The target is an RNA polymerase sigma factor 70 region 4 type 2 domain-containing protein from a Verrucomicrobiota bacterium.

Target sequence: MVGKEATTGLGNTLVDEIEARNVWGFQISVSAPKQNLAQLYRFCFLMLGDSGKAQEVFQRTLHEAARRAAREGLPNERFWLFRDARWRCLEASETDLQAEPLEIEEQEITAGTASQIERLEPIQLAIWISAAPEPQRTALAFFYLDEFDHREIADLAELKLSELSRLLAVGRRQFQAWLGATFPERPPV

Starting binder, 63 residues: DEDDEDFDEDFEAMELERRLIRERYDKELAGKADRYIREFAKDDEHDDFLERLRGDHHGHRRR

The predicted pose of the binder on its target:
């Protein structure tokens, strides 16, 4: 029972109850299919950096899932959808995933990250994520999707949990450096 | 000594950052996904699949 970060100090009873019951079974029983599918489209969008390509992969994934469910069943449908979408995104980008790693300059983390995120357009983030080499691209797309915990992301991305943690730590610093370069603050003077 | 505290703060900041990004995406991409889902659902077989994802147990539709 223990999924309680620092909620005790806030006293928000509704939030506490949701987090205390935030298990897969309970979430699934109250989840709407539309919410899950919106996240599937967002994942395709982050992986591909292109709205039209994301639409195509999203629709192909749904068609294949429905076809399989009708003929043989589809165990763990939620994970199946994201695994199939990832595979199709990799095929659709068909880019050489061996392109040399792009070096985003490592810079000091700047203050004001939240305000920079407020100015960030979704397409800008998707272009940045989709340009990363594998497996960094997949890790970042699942992470910023904000749908899965780290163990789930590691499973979906076919990574050891320790490898995922390393990729996310590096990726976050690269993200903040990129934000600072894209939305420079006014000079402090 | 500082490395340990920086690591924990980085993870807390990461969680906040991805939540803020999710809220941006919710506002700007939801309409597209809804449109594509409605087009997908025009097929009866696809609509049956979507009803199963919702957890409804009325999977036997006789045609």
């Amino acid at each position: 029972m223990v999924g309680k970060e620092a909620t005790t100090g806030l006293g928000n009873t509704l939030v506490d109850e949701i987090e205390a019951r935030n298990v897969w079974g309970f979430q699934i029983s109250v989840s709407a299919p539309k919410q899950n599918l919106a996240q599937l489209y967002r994942f395709c969008f982050l992986m591909l950096g292109d709205s039209g390509k994301a639409q195509e992969v999203f629709q192909r994934t749904l068609h294949e899932a429905a076809r399989r469910a009708a003929r043989e069943g589809l165990p763990n449908e939620r994970f199946w959808l994201f695994r199939d979408a990832r595979w199709r995104c990799l095929e659709a980008s068909e880019t050489d995933l061996q392109a040399e790693p792009l070096e985003i300059e490592e810079q000091e983390i700047t203050a004001g990250t939240a305000s920079q995120i407020e100015r960030l357009e979704p397409i800008q983030l998707a272009i940045w994520i989709s340009a990363a080499p594998e497996p960094q691209r997949t890790a970042l797309a699942f992470f910023y999707l904000d749908e899965f915990d780290h163990r789930e992301i590691a499973d979906l991305a076919e990574l050891k949990l320790s490898e995922l943690s390393r990729l996310l730590a590096v990726g976050r610093r690269q993200f903040q450096a990129w934000l600072g370069a894209t939305f420079p603050e006014r000079p402090p003077v | 000594d500082e490395d340990d505290e920086d690591f924990d703060e980085d993870f807390e900041a990461m969680e906040l950052e991805r939540r803020l990004i999710r809220e941006r995406y919710d506002k700007e991409l939801a309409g597209k996904a809804d449109r594509y889902i409605r087009e997908f659902a025009k097929d009866d077989e696809h609509d049956d699949f979507l009803e199963r994802l919702r957890g409804d147990h009325h999977g036997h539709r006789r045609r």

Every structure and every effect on binding described here is a model's estimate, presumably a reasonable one, and none has been measured.

What happens when the binder's second helix receives H46D and L53M? The predicted effect is negative. H46 rests against the target's H63, and L53 against its L37 and E77, but neither new side chain finds a lasting partner, and the binder shifts. Either loss could be responsible. The starting design remains the baseline, the best so far, on which the next round builds.

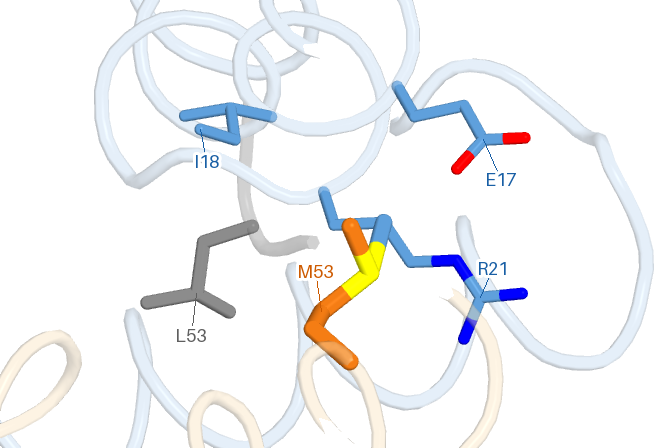
L53M near target E17, I18 and R21, with the old binder overlaid on the new pose, the old side chain in gray, the new one in orange and target residues in blue. Throughout, dashed lines are the polar contacts of just the one model drawn; some don't hold up in repeat predictions, and the text doesn't count them.

How do L20R and L29I fare in the first helix? The calculation favors the pair. Arginine at 20 gives up leucine's contact with target A114 but still lies along I117, and its positive tip forms a salt bridge with E118. Isoleucine at 29 keeps target R42 and F45 and adds the ring of Y41. Nearby, the binder's Y25 moves its hydrogen bond from the backbone of target P122 to that of L120. Charge pairing and fuller packing may both help, though their shares cannot be separated. Both replacements enter the baseline.

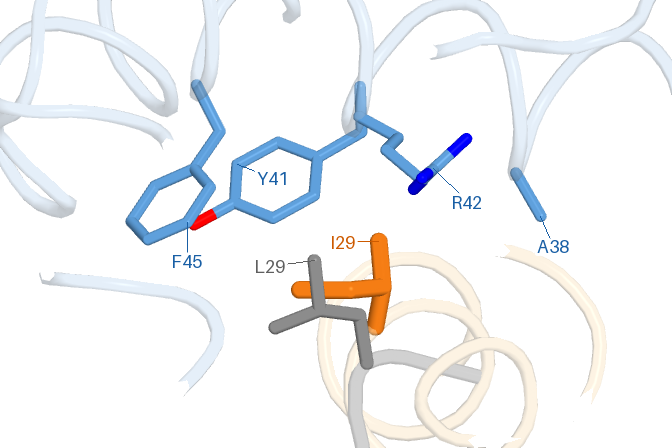
L29I with target A38, Y41, R42 and F45.

What about Y36H in the first helix together with L53M in the second? This design is less likely to bind, by the model. Histidine retains tyrosine's neighbors on the target, Y41, Q55 and F58, and a backbone hydrogen bond to Q59 appears. Methionine leaves target P33 and E77 for N36, L37 and L81 as the binder repositions. With new contacts offsetting old ones, the cause is unclear, and neither replacement is kept.

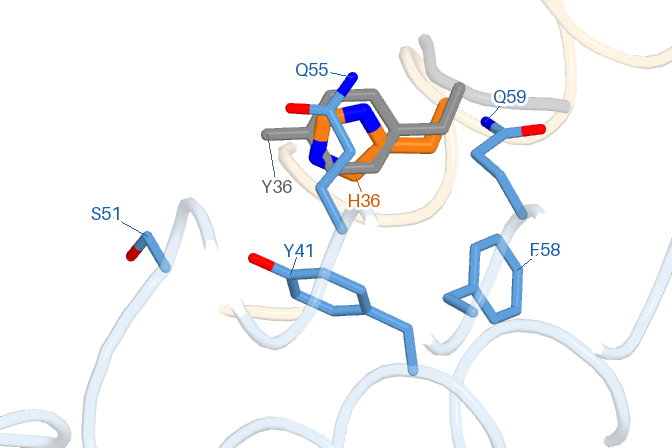
Y36H with target Y41, S51, Q55, F58 and Q59.

What does I37A do on its own, in the first helix? It is strongly disfavored by the calculation. The binder's isoleucine touches both L37 and F58 of the target, whereas alanine's lone methyl group reaches only L37. This hydrophobic patch appears to need a side chain large enough to span it, so I37 stays.

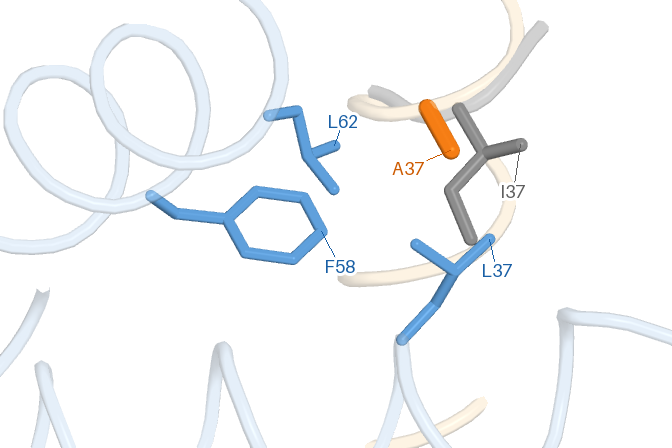
I37A with target L37, F58 and L62.

How does the first helix respond to Y25V and A33F? The predicted effect is strongly negative. Y25 lies against target L120, E121 and P122 and hydrogen-bonds to the L120 backbone. Valine's side chain cannot make that bond, and it sits by R42, F45 and P122 instead. At 33, alanine fits against target A38 and Y41, while the much larger phenylalanine meets K34, L37, A38 and F58 in a shifted pose. The lost bond, the added bulk or both could be to blame, and the pair is dropped.

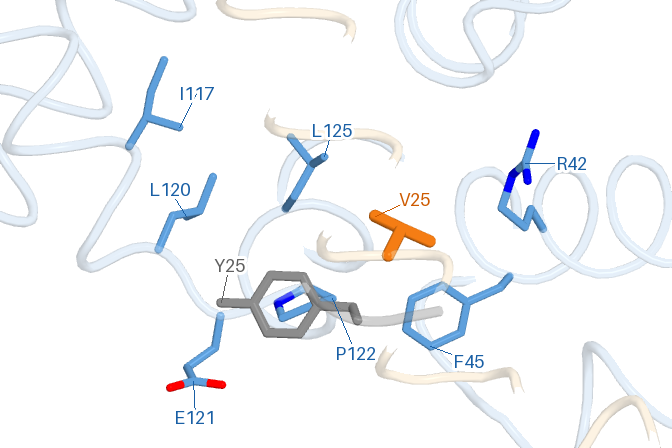
Y25V with target R42, F45, I117, L120, E121, P122 and L125.

What comes of F40L, toward the end of the first helix? By the model, binding becomes much less likely. Phenylalanine covers target L62 and H63, but leucine touches only Q59. The binder moves, and even the distant salt bridge from its R20 to target E118 disappears. Leucine is hydrophobic too, which suggests that the ring's size and flat shape matter here. The baseline keeps F40.

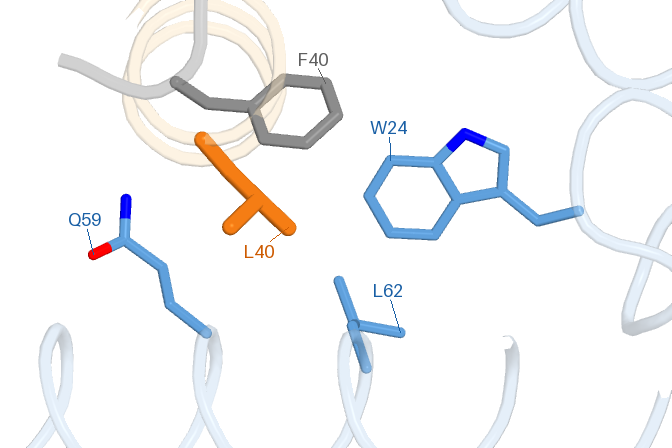
F40L near target W24, Q59 and L62, with the old binder overlaid on the new pose.

And F40Q, accompanied by F7D early in the same helix? The calculation disfavors this combination. Position 7 has no stable contact with the target before or after. Glutamine at 40 leaves target L62 and H63 for W24 and Q59, again with a change of pose. A flexible, polar amide is probably a poor substitute for the ring, although F7D may contribute. Neither is retained.

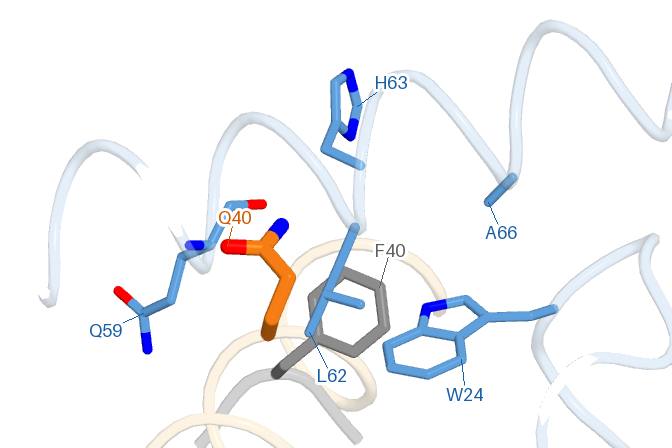
F40Q with target W24, Q59, L62, H63 and A66.

What if F40L is paired with F7Y? The predicted effect is large and negative. Tyrosine at 7 finds no regular partner. This time leucine does reach target L62 and H63, as well as Q59, yet the binder still shifts and its L53 loses target E77. Touching the same residues as phenylalanine is apparently not enough. The result echoes F40L alone, and the baseline stands.

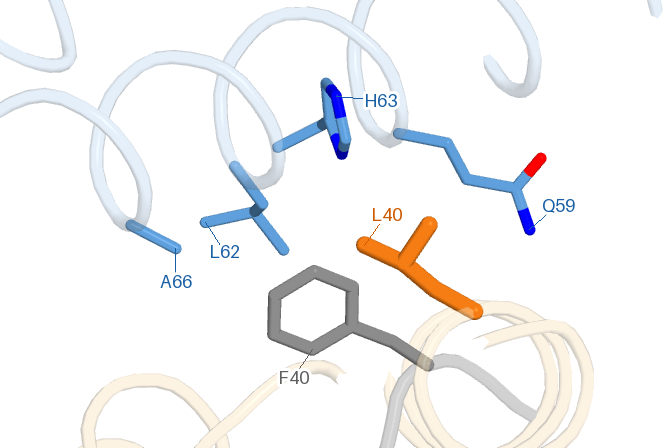
F40L with target Q59, L62, H63 and A66.

Does F49Y make a difference in the second helix? The calculation sees essentially none. Both rings lie on the small nonpolar side chains of target A65, A66 and A69. Tyrosine trades a contact with L74 for one with E77, to which it also hydrogen-bonds. That bond may merely repay the cost of taking the polar groups out of water. With no clear gain, F49 remains.

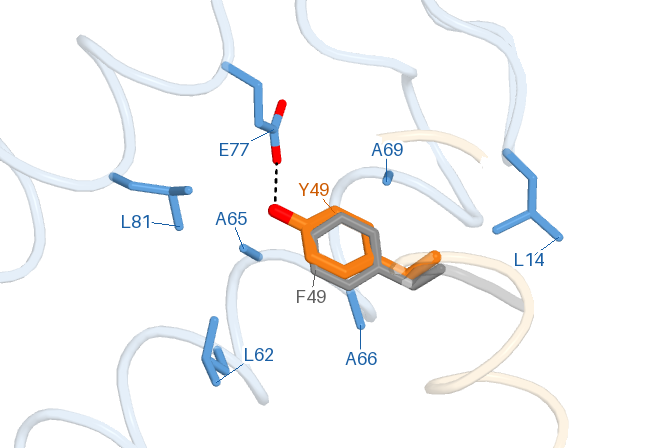
F49Y with target L14, L62, A65, A66, A69, E77 and L81.

Where do E12Y and I21Q, both in the first helix, take the design? It becomes less likely to bind, according to the model. Neither residue at 12 holds on to the target. I21 nestles against target I117 and Y144, whereas glutamine touches L125 instead, and the binder's R18 and Y25 each lose a hydrogen bond to the target backbone as the pose changes. A polar group in these hydrophobic surroundings is the likelier cause, though it is not tested alone. Both replacements are set aside.

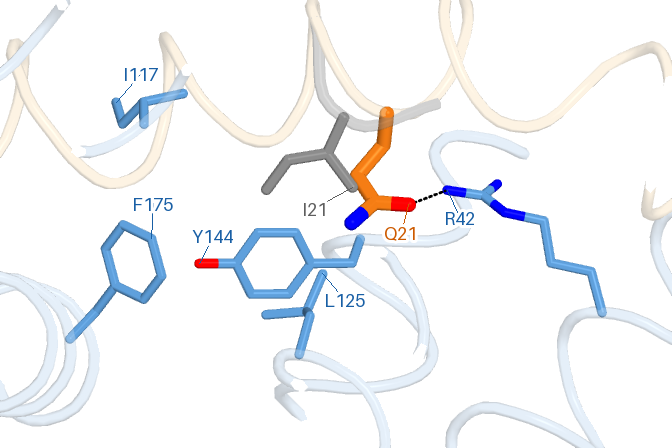
I21Q with target R42, I117, L125, Y144 and F175.

What is the effect of R18Q and R24Y along the first helix? The calculation heavily disfavors them. R18 forms a salt bridge with target D146 and hydrogen-bonds to the backbone at F143 and F148. Glutamine preserves the packing and the F143 bond but loses the salt bridge and the F148 bond. Tyrosine at 24 still touches target E118, without arginine's bonds to the I117 and E118 backbone, and the binder shifts. Arginine's reach and multiple hydrogen-bond donors seem suited to these sites, though either replacement could dominate the result. Both arginines stay.

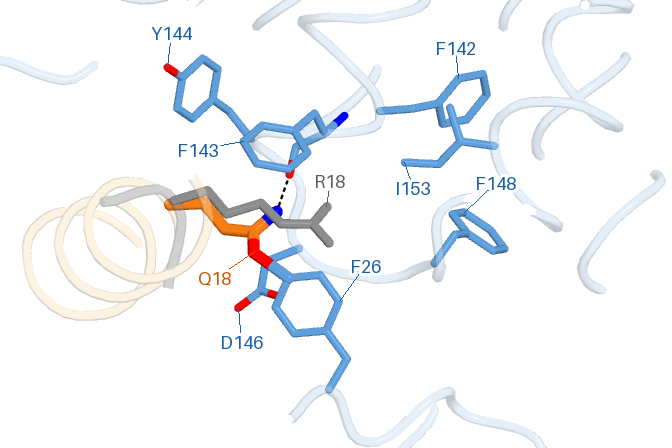
R18Q with target F26, F142, F143, Y144, D146, F148 and I153.

How do D10N and K32I play out in the same helix? Their predicted effect is negative. D10 touches target I109 and pairs its charge with R172, while neutral asparagine offers only a hydrogen bond to R172. At 32, lysine and isoleucine both lean on target Y41. Elsewhere, the binder's H46 loses target H63. The missing salt bridge is a plausible explanation, but K32I cannot be excluded, and neither is carried forward.

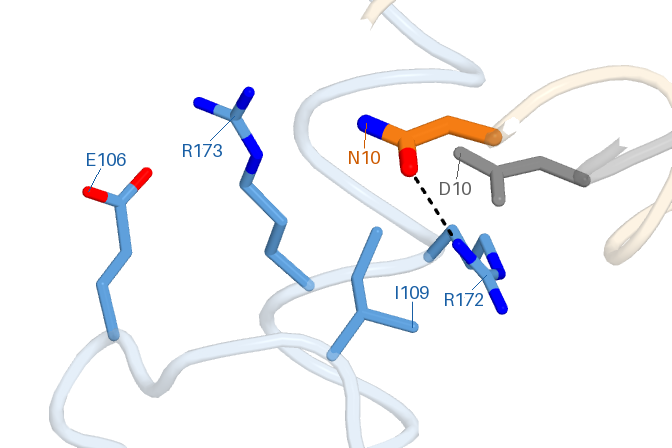
D10N with target E106, I109, R172 and R173.

What does the model make of F40H? It finds this design far less likely to bind. It cannot place the binder reliably, so histidine's contacts are unknown. Histidine is aromatic, but smaller and more polar than phenylalanine. Taken with leucine and glutamine, this suggests that target L62 and H63 prefer a broad, nonpolar ring. F40 is kept.

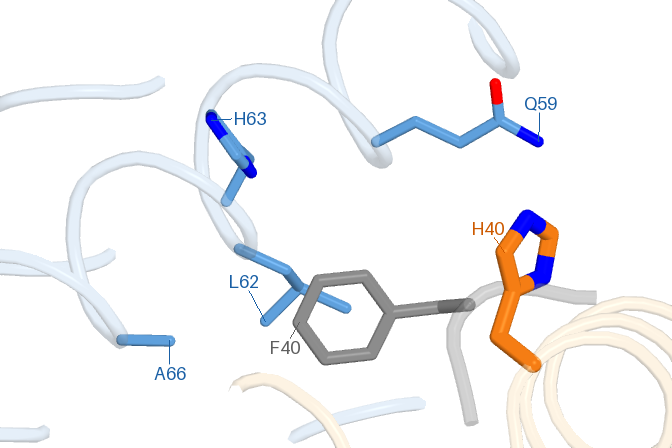
F40H with target Q59, L62, H63 and A66.

Does E51R matter in the second helix? The predicted effect is neutral. Neither glutamate nor arginine engages the target consistently, so the reversed charge presumably has little to act on. The baseline is unchanged.

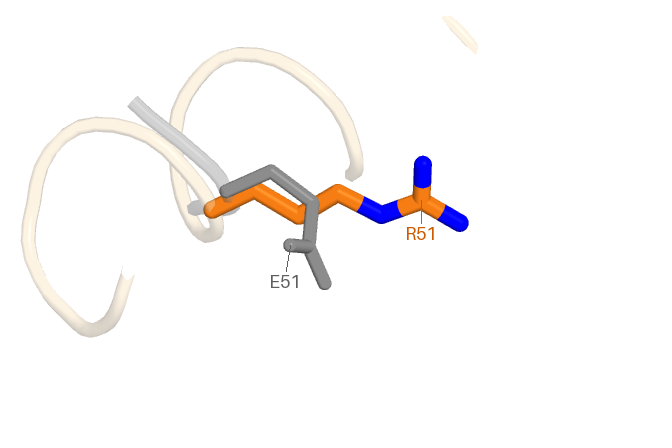
E51R, with no target residue close enough to be drawn.

What follows from the neighboring replacements L53V and R54W in that helix? They are disfavored by the calculation. The shorter valine keeps target E77 but loses P33. Tryptophan spreads across target P33, N36, L37 and L81, where arginine only grazes P33. Meanwhile the pose changes, breaking the binder's R20 salt bridge to target E118 and its Y25 bond to the L120 backbone. The local gain may come at the expense of the first helix, and the pair is not adopted.

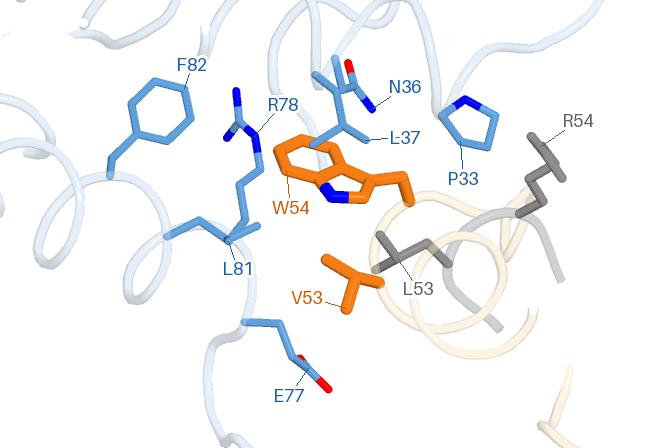
R54W and L53V near target P33, N36, L37, E77, R78, L81 and F82, with the old binder overlaid on the new pose.

What about D3F, in the loop at the binder's N-terminus? By the model, binding is about as likely as before. Neither side chain settles on the target, so the added hydrophobic surface seems to go unused. The binder's Y25 swaps target L120 for R42 and L125 with no evident consequence. D3 stays.

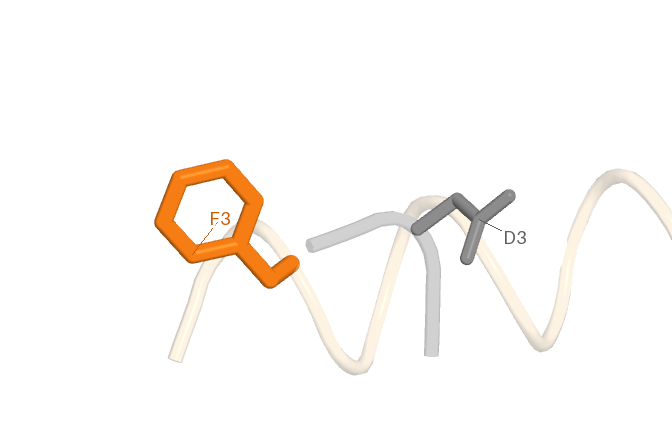
D3F, with the old binder overlaid on the new pose and no target residue close enough to be drawn.

How does Y25H fare in the middle of the first helix? The predicted effect is positive. Histidine preserves the hydrogen bond to the target's L120 backbone and the packing against L120, E121 and P122, and it adds L125. The binder's I21 also picks up target L120, and its E28 picks up P122. A smaller ring that can still donate a hydrogen bond, as valine cannot, may let the helix sit more snugly. Y25H joins the baseline.

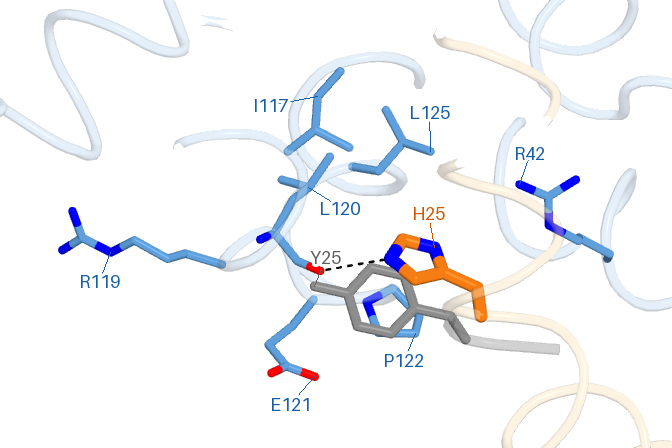
Y25H with target R42, I117, R119, L120, E121, P122 and L125.

The best design overall carries L20R, Y25H and L29I. The calculation favors it strongly over the start and models its interface with confidence.

Final sequence: DEDDEDFDEDFEAMELERRRIRERHDKEIAGKADRYIREFAKDDEHDDFLERLRGDHHGHRRR

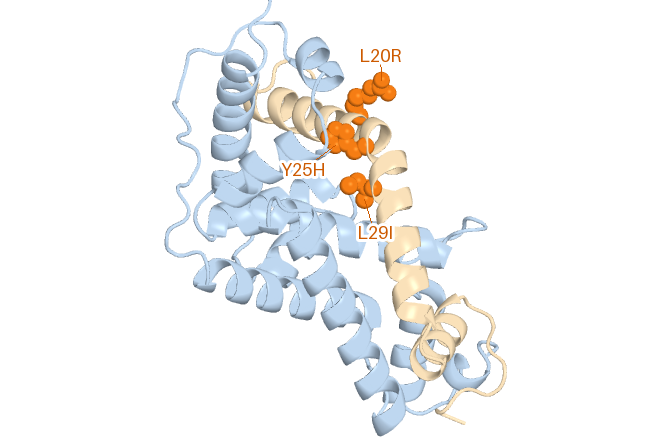
The whole final complex, with the target in pale blue, the binder in pale orange and the side chains that differ from the start as orange spheres.

The predictions favor a binder whose long first helix carries most of the interface. The clearest preferences, each tested alone, are phenylalanine at 40 against target L62 and H63, a sizable hydrophobic residue at 37 spanning target L37 and F58, and histidine at 25 beside the target's L120 backbone.

Paired replacements give less certain support to hydrophobic side chains at binder positions 21, by target I117 and Y144, and 29, by Y41, R42 and F45. They also point to arginines at 18, 20 and 24, facing target D146, E118 and nearby backbone, and perhaps to an acid at 10, a small residue at 33 and tyrosine at 36. On the second helix, either phenylalanine or tyrosine at 49 suits the target's alanine patch.

The predictions argue against shrinking the hydrophobic anchors, making them polar or removing charges that have partners. Extra contacts are no guarantee of improvement when the whole binder shifts, and the replacements at 3 and 51, which have no steady partner on the target, bring no predicted benefit.